Q: The target is small ribosomal subunit protein bS6 from Methylibium petroleiphilum: MRHYEIVLLIHPDQSEQVPAMLERYKGLVTAAGGKVHRVEDWGRRQLAYLINKLAKAHYLCLNIECSKETLLELETGFKFNDAVLRHLTVVKSKAETAPSIMMKAVEREESRKAPQPQEAAA
The starting antibody Fv is: VH: EVQLVESGGGLVQPGGSLRLSCAASGFTHDDPYRHWVRQAPGKGLEWVASIIVGIGLASYADSVKGRFTISADTSKNTAYLQMNSLRAEDTAVYYCARLWRLYKTPNKEKLEDYWGQGTLVTVSS VL: DIQMTQSPSSLSASVGDRVTITCRASQSSSSDLAWYQQKPGKAPKLLIYSASKLQSGVPSRFSGSRSGTDFTLTISSLQPEDFATYYCQQRDLGPATFGQGTKVEIK

The two are predicted to dock like this:
Amino acid sequence: MRHYEIVLLIHPDQSEQVPAMLERYKGLVTAAGGKVHRVEDWGRRQLAYLINKLAKAHYLCLNIECSKETLLELETGFKFNDAVLRHLTVVKSKAETAPSIMMKAVEREESRKAPQPQEAAA
Amino acid sequence: EVQLVESGGGLVQPGGSLRLSCAASGFTHDDPYRHWVRQAPGKGLEWVASIIVGIGLASYADSVKGRFTISADTSKNTAYLQMNSLRAEDTAVYYCARLWRLYKTPNKEKLEDYWGQGTLVTVSS
Amino acid sequence: DIQMTQSPSSLSASVGDRVTITCRASQSSSSDLAWYQQKPGKAPKLLIYSASKLQSGVPSRFSGSRSGTDFTLTISSLQPEDFATYYCQQRDLGPATFGQGTKVEIK
């Protein structure tokens, strides 16, 4: 069993599939005796360059603990799912449960887009 | 054998622009991570920007968001930092780096950590 | 934001001394931690990754440990070549945060 961090790029028009995809991937991990330690939704983000002629993608980040065999099964599933544009798998030294630095950056970006609350003059 | 070489530093007035380049050579495998880290004179290290090639993800420090743009040309093994609207506080030695990361090969972990020599950027009237 | 507070900011020690440098994350980290050595006029050099793993070619007198949000770099017997500034680094996919550094001076 090893710890992995997987970043998934989902076609921006396929956001409706994300919940079902996540349940499937979590199910594969847990059925094989692994654990899902963190799931982050980074939302639709501007790509640094075009991928498949798209300017944006929906980013997901999963932190899991699983066998090499389970990881291979997951990655095979990514390759055969047309909604998955790209993935990146990173080996981690420990379970990641706290919010990532990237998730915190996403949260700050979302708060900058929100209208500022009107403050009552004191 | 493995080298990262920065270029494009120099003296520029506030509000000006510079483009830094980071030429890579001697790498034997794909490393998707490209980083810029800077160090003001007499100060500590500050991460500036990163791009992860393959997943199109670019990230920036708050101090440079909207002013700096990181990019990469994989066919030339070169990363770039376009710096616009430069300020005096941007004065620093700029390093390009491929910061440490364990790769996805579960039977054999691969670790990359390479830094260039740095290029000085001075923003002054 | 996760902030890395490094202490001390500087220290002086003799050859053979045991030196300890600490780095504290402002909150529980979701990223890996590294220790870097930087000598004057040179780029940083990785010593420790994943909080406690020694990089290839780094002398065994260097070690790292973690307790919660507290991280420690130890030099068990200081050598003349260990005069440098040391930085902790915490990073994620892309973003990184460095401590402010600890300057180690050899008497």

A: All structures and binding changes here are predicted by a model, not measured.

Q: Numbering each chain sequentially, with H: for heavy, L: for light and target residues unprefixed, what do H:L57M, L:S30Y, L:D32Q and L:D92Y do?

A: They are predicted to be strongly deleterious. Originally, H:L57 rests against Y59, L:D32 forms a salt bridge with K92, and L:D92 hydrogen-bonds to the I101 backbone. The variant has no reliable placement, so crowding by the two tyrosines is only a guess.

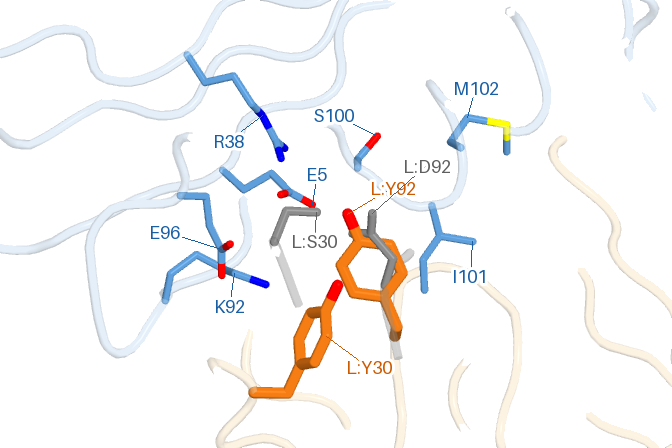
L:D92Y and L:S30Y near E96, S100 and I101, with old side chains gray, new ones orange and target residues blue. The close-ups each come from a single predicted structure, whose polar contacts are dashed; the text follows the consensus of the predictions, so the two can differ.

Q: What about H:D31N, H:I52V and H:G56A?

A: The modelled interaction gets stronger, making this the current lead. In CDR-H2, H:A56 keeps backbone hydrogen bonds to A48 and Y59, loses one to Y49, and now nestles against L47, A48, Y49 and I51. Its methyl plausibly suits this nonpolar patch, though the edit is not isolated. The other two positions make little or no contact.

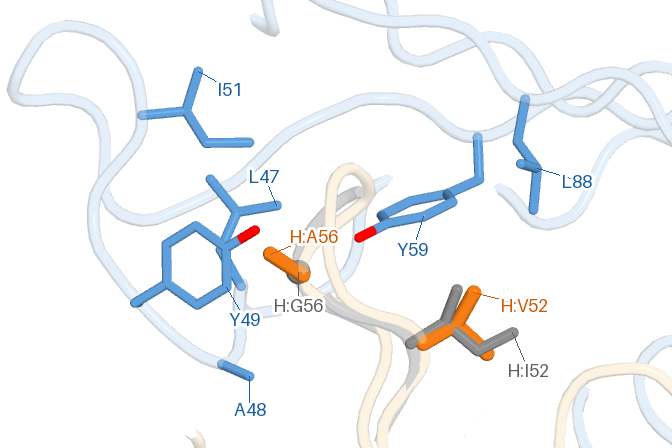
H:G56A and H:I52V beside L47, A48, Y49, I51 and L88.

Q: And adding H:D30E, H:E109L, L:S31N and L:P95M?

A: This is predicted to be beneficial and becomes the current lead. H:L109 meets R2 and V91, where the previous lead's glutamate has no stable contact. L:M95 reaches M102 as well as I101, L:N31 trades I101 for K94, and H:E30 stays unengaged. Broader nonpolar contact may explain the shared gain.

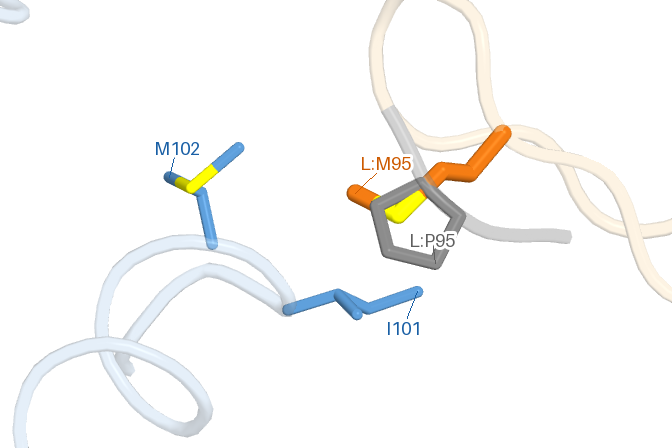
L:P95M with I101 and M102.

Q: How do H:P32S, H:V53R, L:S29I and L:M95I fare?

A: A weaker binder is expected. The shorter, branched L:I95 keeps I101 but loses M102, and H:S32 only grazes L88, which proline covers. These losses may outweigh a new backbone hydrogen bond from H:R53 to Y49.

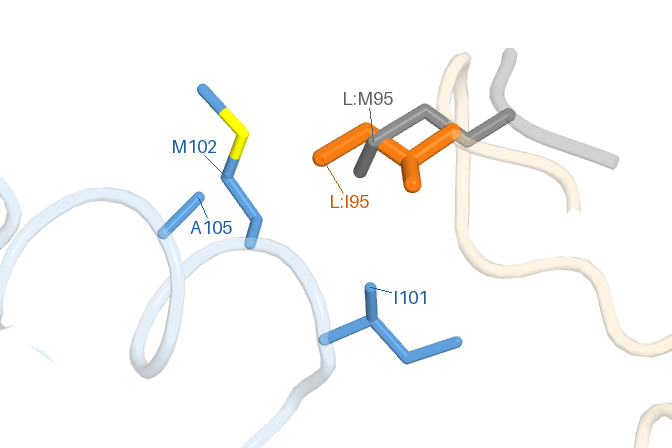
L:M95I near I101, M102 and A105.

Q: What happens with H:V53R, H:I55K, H:Y103T and L:M95I?

A: The modelled interaction gets far weaker, with no dependable arrangement of the complex. In the current lead, H:I55 sits against V7, L9 and L88. Burying a charged lysine there is probably costly.

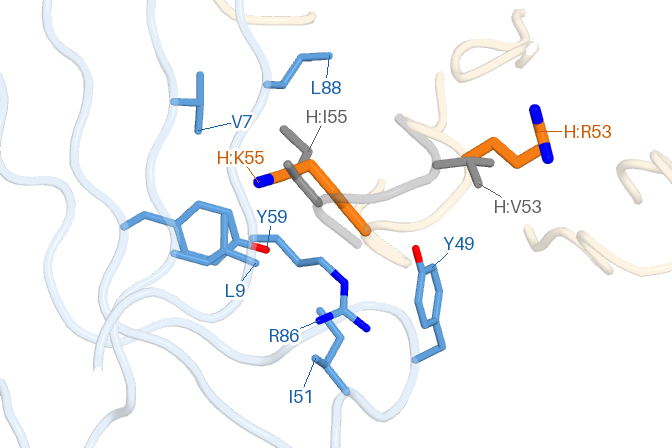
H:I55K and H:V53R overlaid on the earlier pose, near V7, L9, Y49 and L88.

Q: And H:I55F, H:A56D, L:S28Y and L:N31D?

A: These are predicted to be strongly deleterious. H:F55 loses V7 and contacts R86 and H87, while H:D56 loses I51 and brings charge beside L47. Both may fit poorly, despite new polar contacts elsewhere.

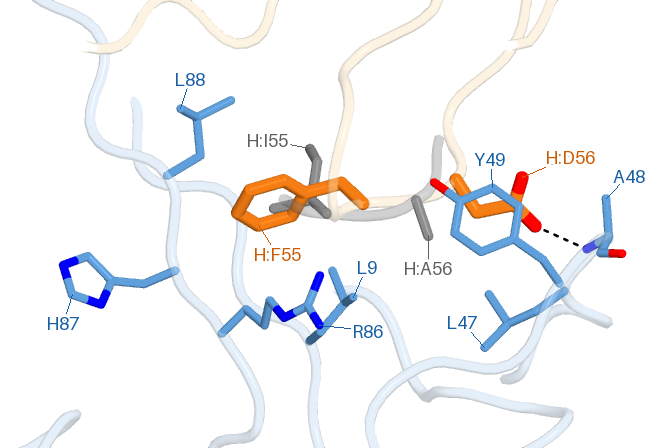
H:I55F and H:A56D among L9, L47, Y49, H87 and L88.

Q: What comes of H:Y33W, H:G54K and H:I55L?

A: The combination is predicted to be neutral, so the current lead stays. Leucine preserves the V7, L9 and L88 contacts. H:W33 settles against V90 and H:K54 hydrogen-bonds to R86 and H87, but H:I51 loses Y49 and H:A56 loses I51, perhaps cancelling those gains.

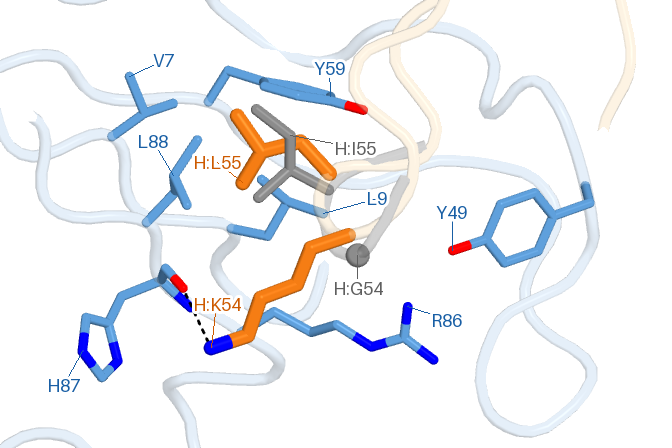
H:I55L and H:G54K with V7, L9, R86, H87 and L88.

Q: How about H:Y33W, H:I55K, H:A56G and L:S29I?

A: This is expected to be a much weaker binder, and its position on the target is uncertain. Lysine again replaces a hydrophobic anchor, and glycine removes the methyl facing L47 and I51. Either could contribute.

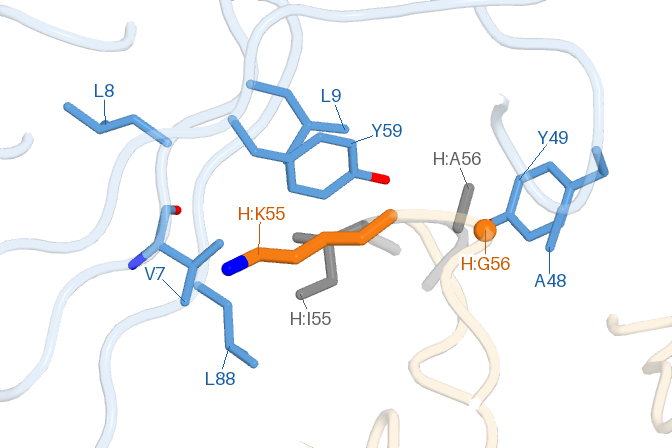
H:I55K and H:A56G superimposed on the earlier pose, beside V7, L9, A48 and Y49.

Q: What do H:V53L, H:S59M, H:L109Y and L:L93R give?

A: The modelled interaction weakens. In CDR-L3, L:L93 lies against V7 and W42. Arginine keeps W42 and pairs with E5, but loses V7 and approaches the positive R38, apparently a poor trade. H:Y109 retains R2 and V91, adding a hydrogen bond to R2.

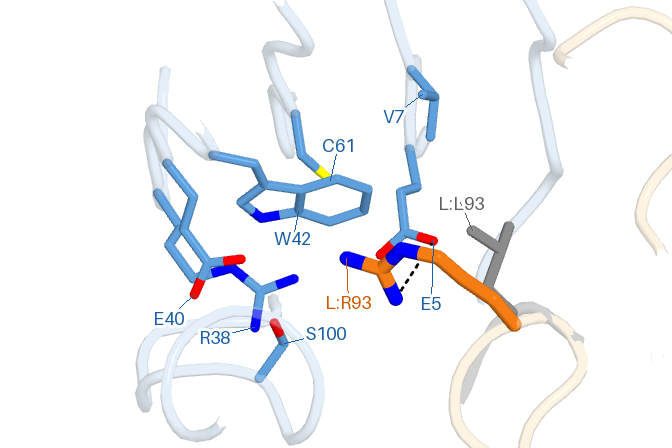
L:L93R among E5, V7, R38 and W42.

Q: And H:V52W, H:L102Q, L:S28P and L:S30N?

A: They are predicted to be deleterious. H:W52 makes fuller contact with L88, and the other three positions only skim the target before and after. The contacts do not explain the decline.

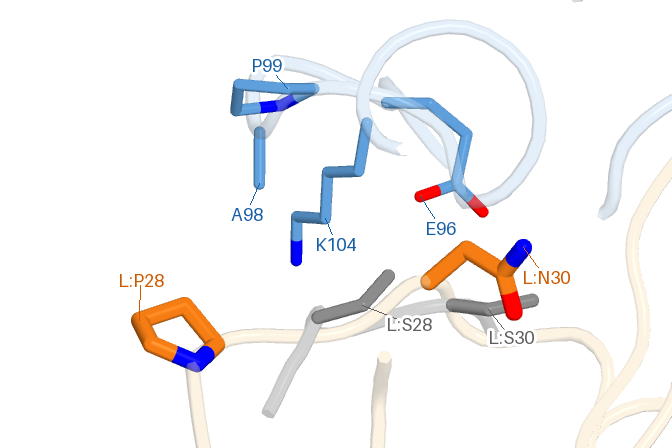
L:S30N and L:S28P near E96, A98 and K104.

Q: What follows from H:G54K, H:L102Y, H:K104F and L:L93N?

A: A far weaker binder is expected. Polar L:N93 keeps W42 but loses V7, H:K54 switches its backbone hydrogen bond from Y49 to R86, and neither new CDR-H3 aromatic finds a stable partner. Reduced hydrophobic contact may be part of the cause.

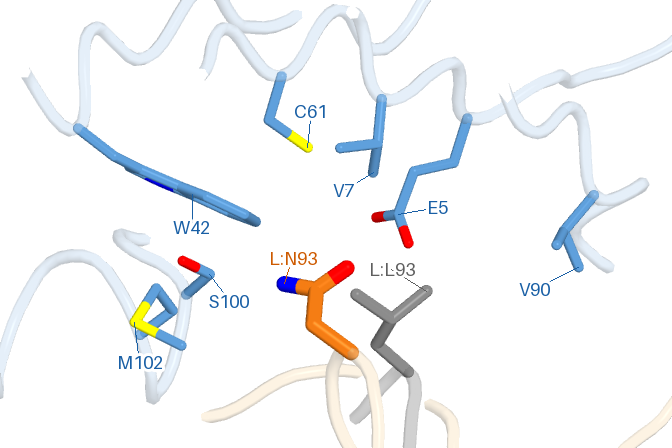
L:L93N beside E5, V7 and W42.

Q: How does the design with H:I55V, H:S59T and L:L93D compare?

A: Its modelled interaction is weaker. H:V55 no longer reaches V7, while L:D93 gives up V7 and W42 and sits near the negative E5. The contact between H:T59 and M102 seems insufficient compensation.

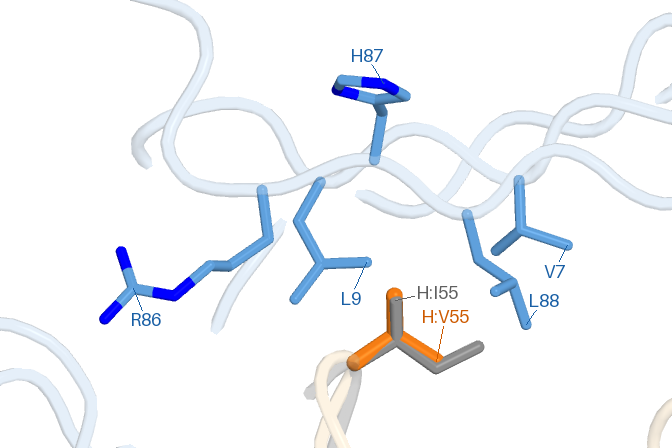
H:I55V with V7, L9, H87 and L88.

Q: What about H:G54S, L:D32R and L:D92I?

A: These are predicted to be deleterious, and the binder shifts. L:R32 replaces the K92 salt bridge with likely repulsion, and L:I92 cannot keep the side-chain hydrogen bond to I101. The backbone of H:S54 bonds to R86 instead of Y49.

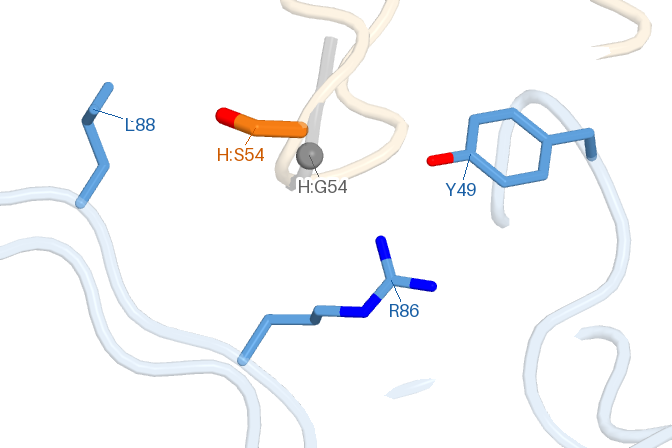
H:G54S near Y49, R86 and L88.

Q: And L:D32R with H:L102M and L:D92S?

A: This too is expected to be a weaker binder. H:M102 gains contact with K92 and S93, but L:R32 again faces K92, and L:S92 touches I101 without the hydrogen bond. Both aspartates change together, so their contributions cannot be separated.

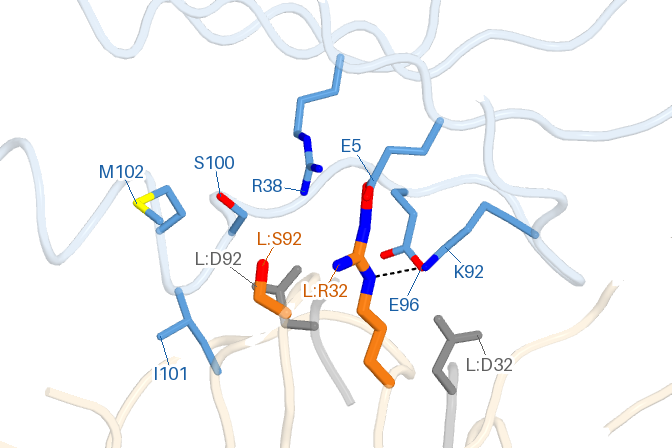
L:D92S and L:D32R with E5, K92, E96 and I101.

Q: What is the effect of L:S28D, L:S30P, L:S50G and L:L93R?

A: The modelled interaction gets weaker. L:P30 meets S100, and L:R93 bonds with E5 and S100, yet arginine again loses V7 and nears R38. The repetition suggests that this site prefers leucine.

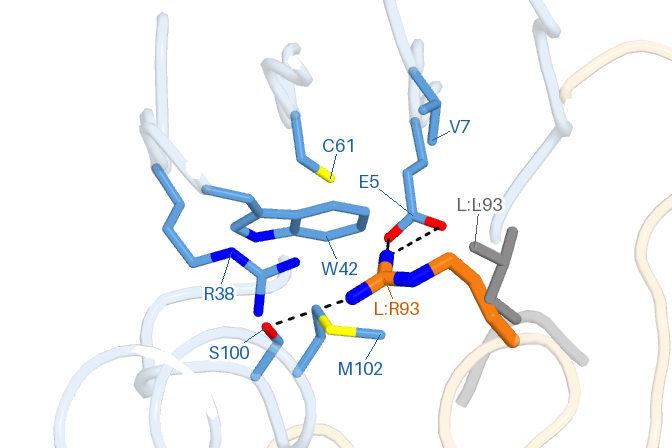
L:L93R beside E5, V7, R38, W42 and S100.

Q: How do H:I55L, H:K108G and L:S29I turn out?

A: They are predicted to be neutral and are not carried forward. H:L55 again covers V7, L9 and L88 and adds H87, consistent with leucine standing in for isoleucine. The other two positions remain peripheral.

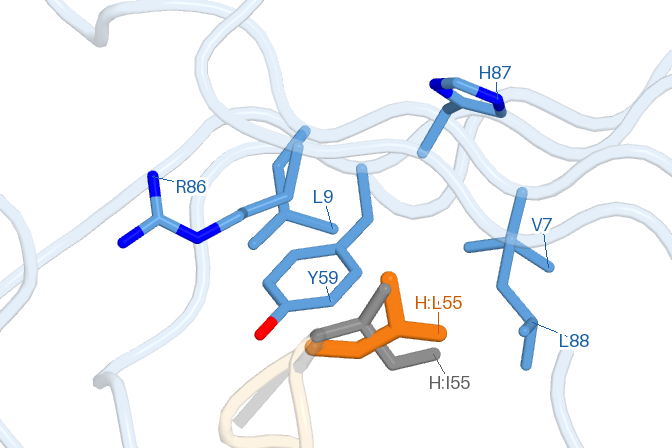
H:I55L among V7, L9, H87 and L88.

Q: And L:S28R, L:S29I and L:D32G?

A: The modelled interaction is about as strong as before, leaving the current lead in place. Glycine gives up the K92 salt bridge, while L:R28 contacts A98 and forms a backbone hydrogen bond to K104. The bridge may be dispensable, or its loss compensated.

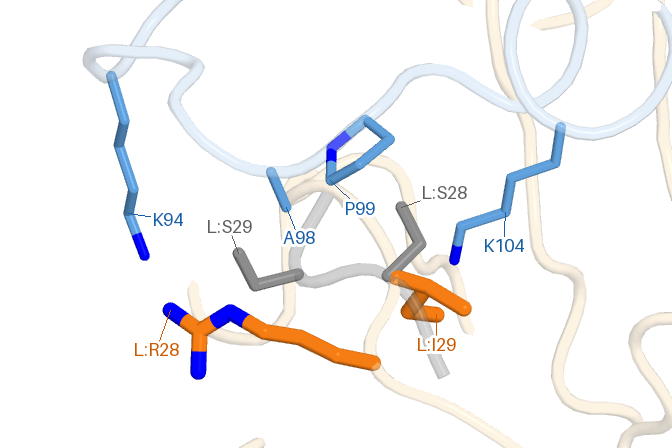
L:S28R and L:S29I near K94, A98 and K104.

Q: Which design is best overall?

A: The predictions favor the one carrying H:D30E, H:D31N, H:I52V, H:G56A, H:E109L, L:S31N and L:P95M: VH: EVQLVESGGGLVQPGGSLRLSCAASGFTHENPYRHWVRQAPGKGLEWVASIVVGIALASYADSVKGRFTISADTSKNTAYLQMNSLRAEDTAVYYCARLWRLYKTPNKLKLEDYWGQGTLVTVSS VL: DIQMTQSPSSLSASVGDRVTITCRASQSSSNDLAWYQQKPGKAPKLLIYSASKLQSGVPSRFSGSRSGTDFTLTISSLQPEDFATYYCQQRDLGMATFGQGTKVEIK

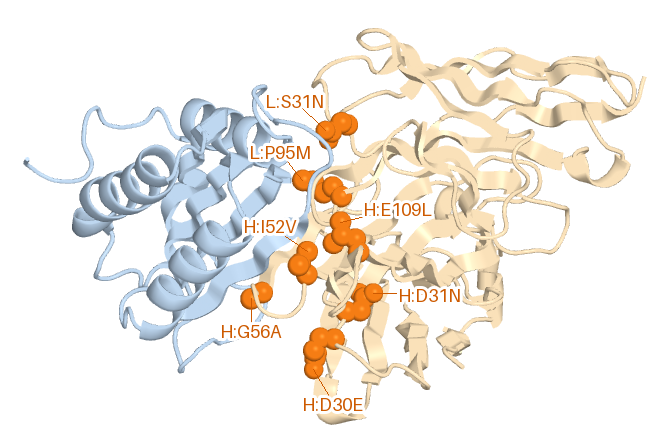
The whole final complex, with the target pale blue, the binder pale orange and side chains changed from the start as orange spheres.

Q: What does this target want from a binder?

A: The predictions favor well-fitted nonpolar side chains, although grouped edits make each preference an inference. In CDR-H2, that means isoleucine or leucine at H:55 against V7, L9 and L88, and alanine at H:56 beside L47, Y49 and I51, with backbone hydrogen bonds to A48 and Y59. Elsewhere they favor leucine at L:93 for V7 and W42, methionine at L:95 for I101 and M102, and leucine at H:109 for R2 and V91. Aspartate at L:92 supplies a hydrogen bond to the I101 backbone.

They disfavor lysine, phenylalanine or valine at H:55, aspartate at H:56, polar or charged residues at L:93, and arginine at L:32 facing K92. In these models, a new salt bridge does not appear to repay lost hydrophobic contact.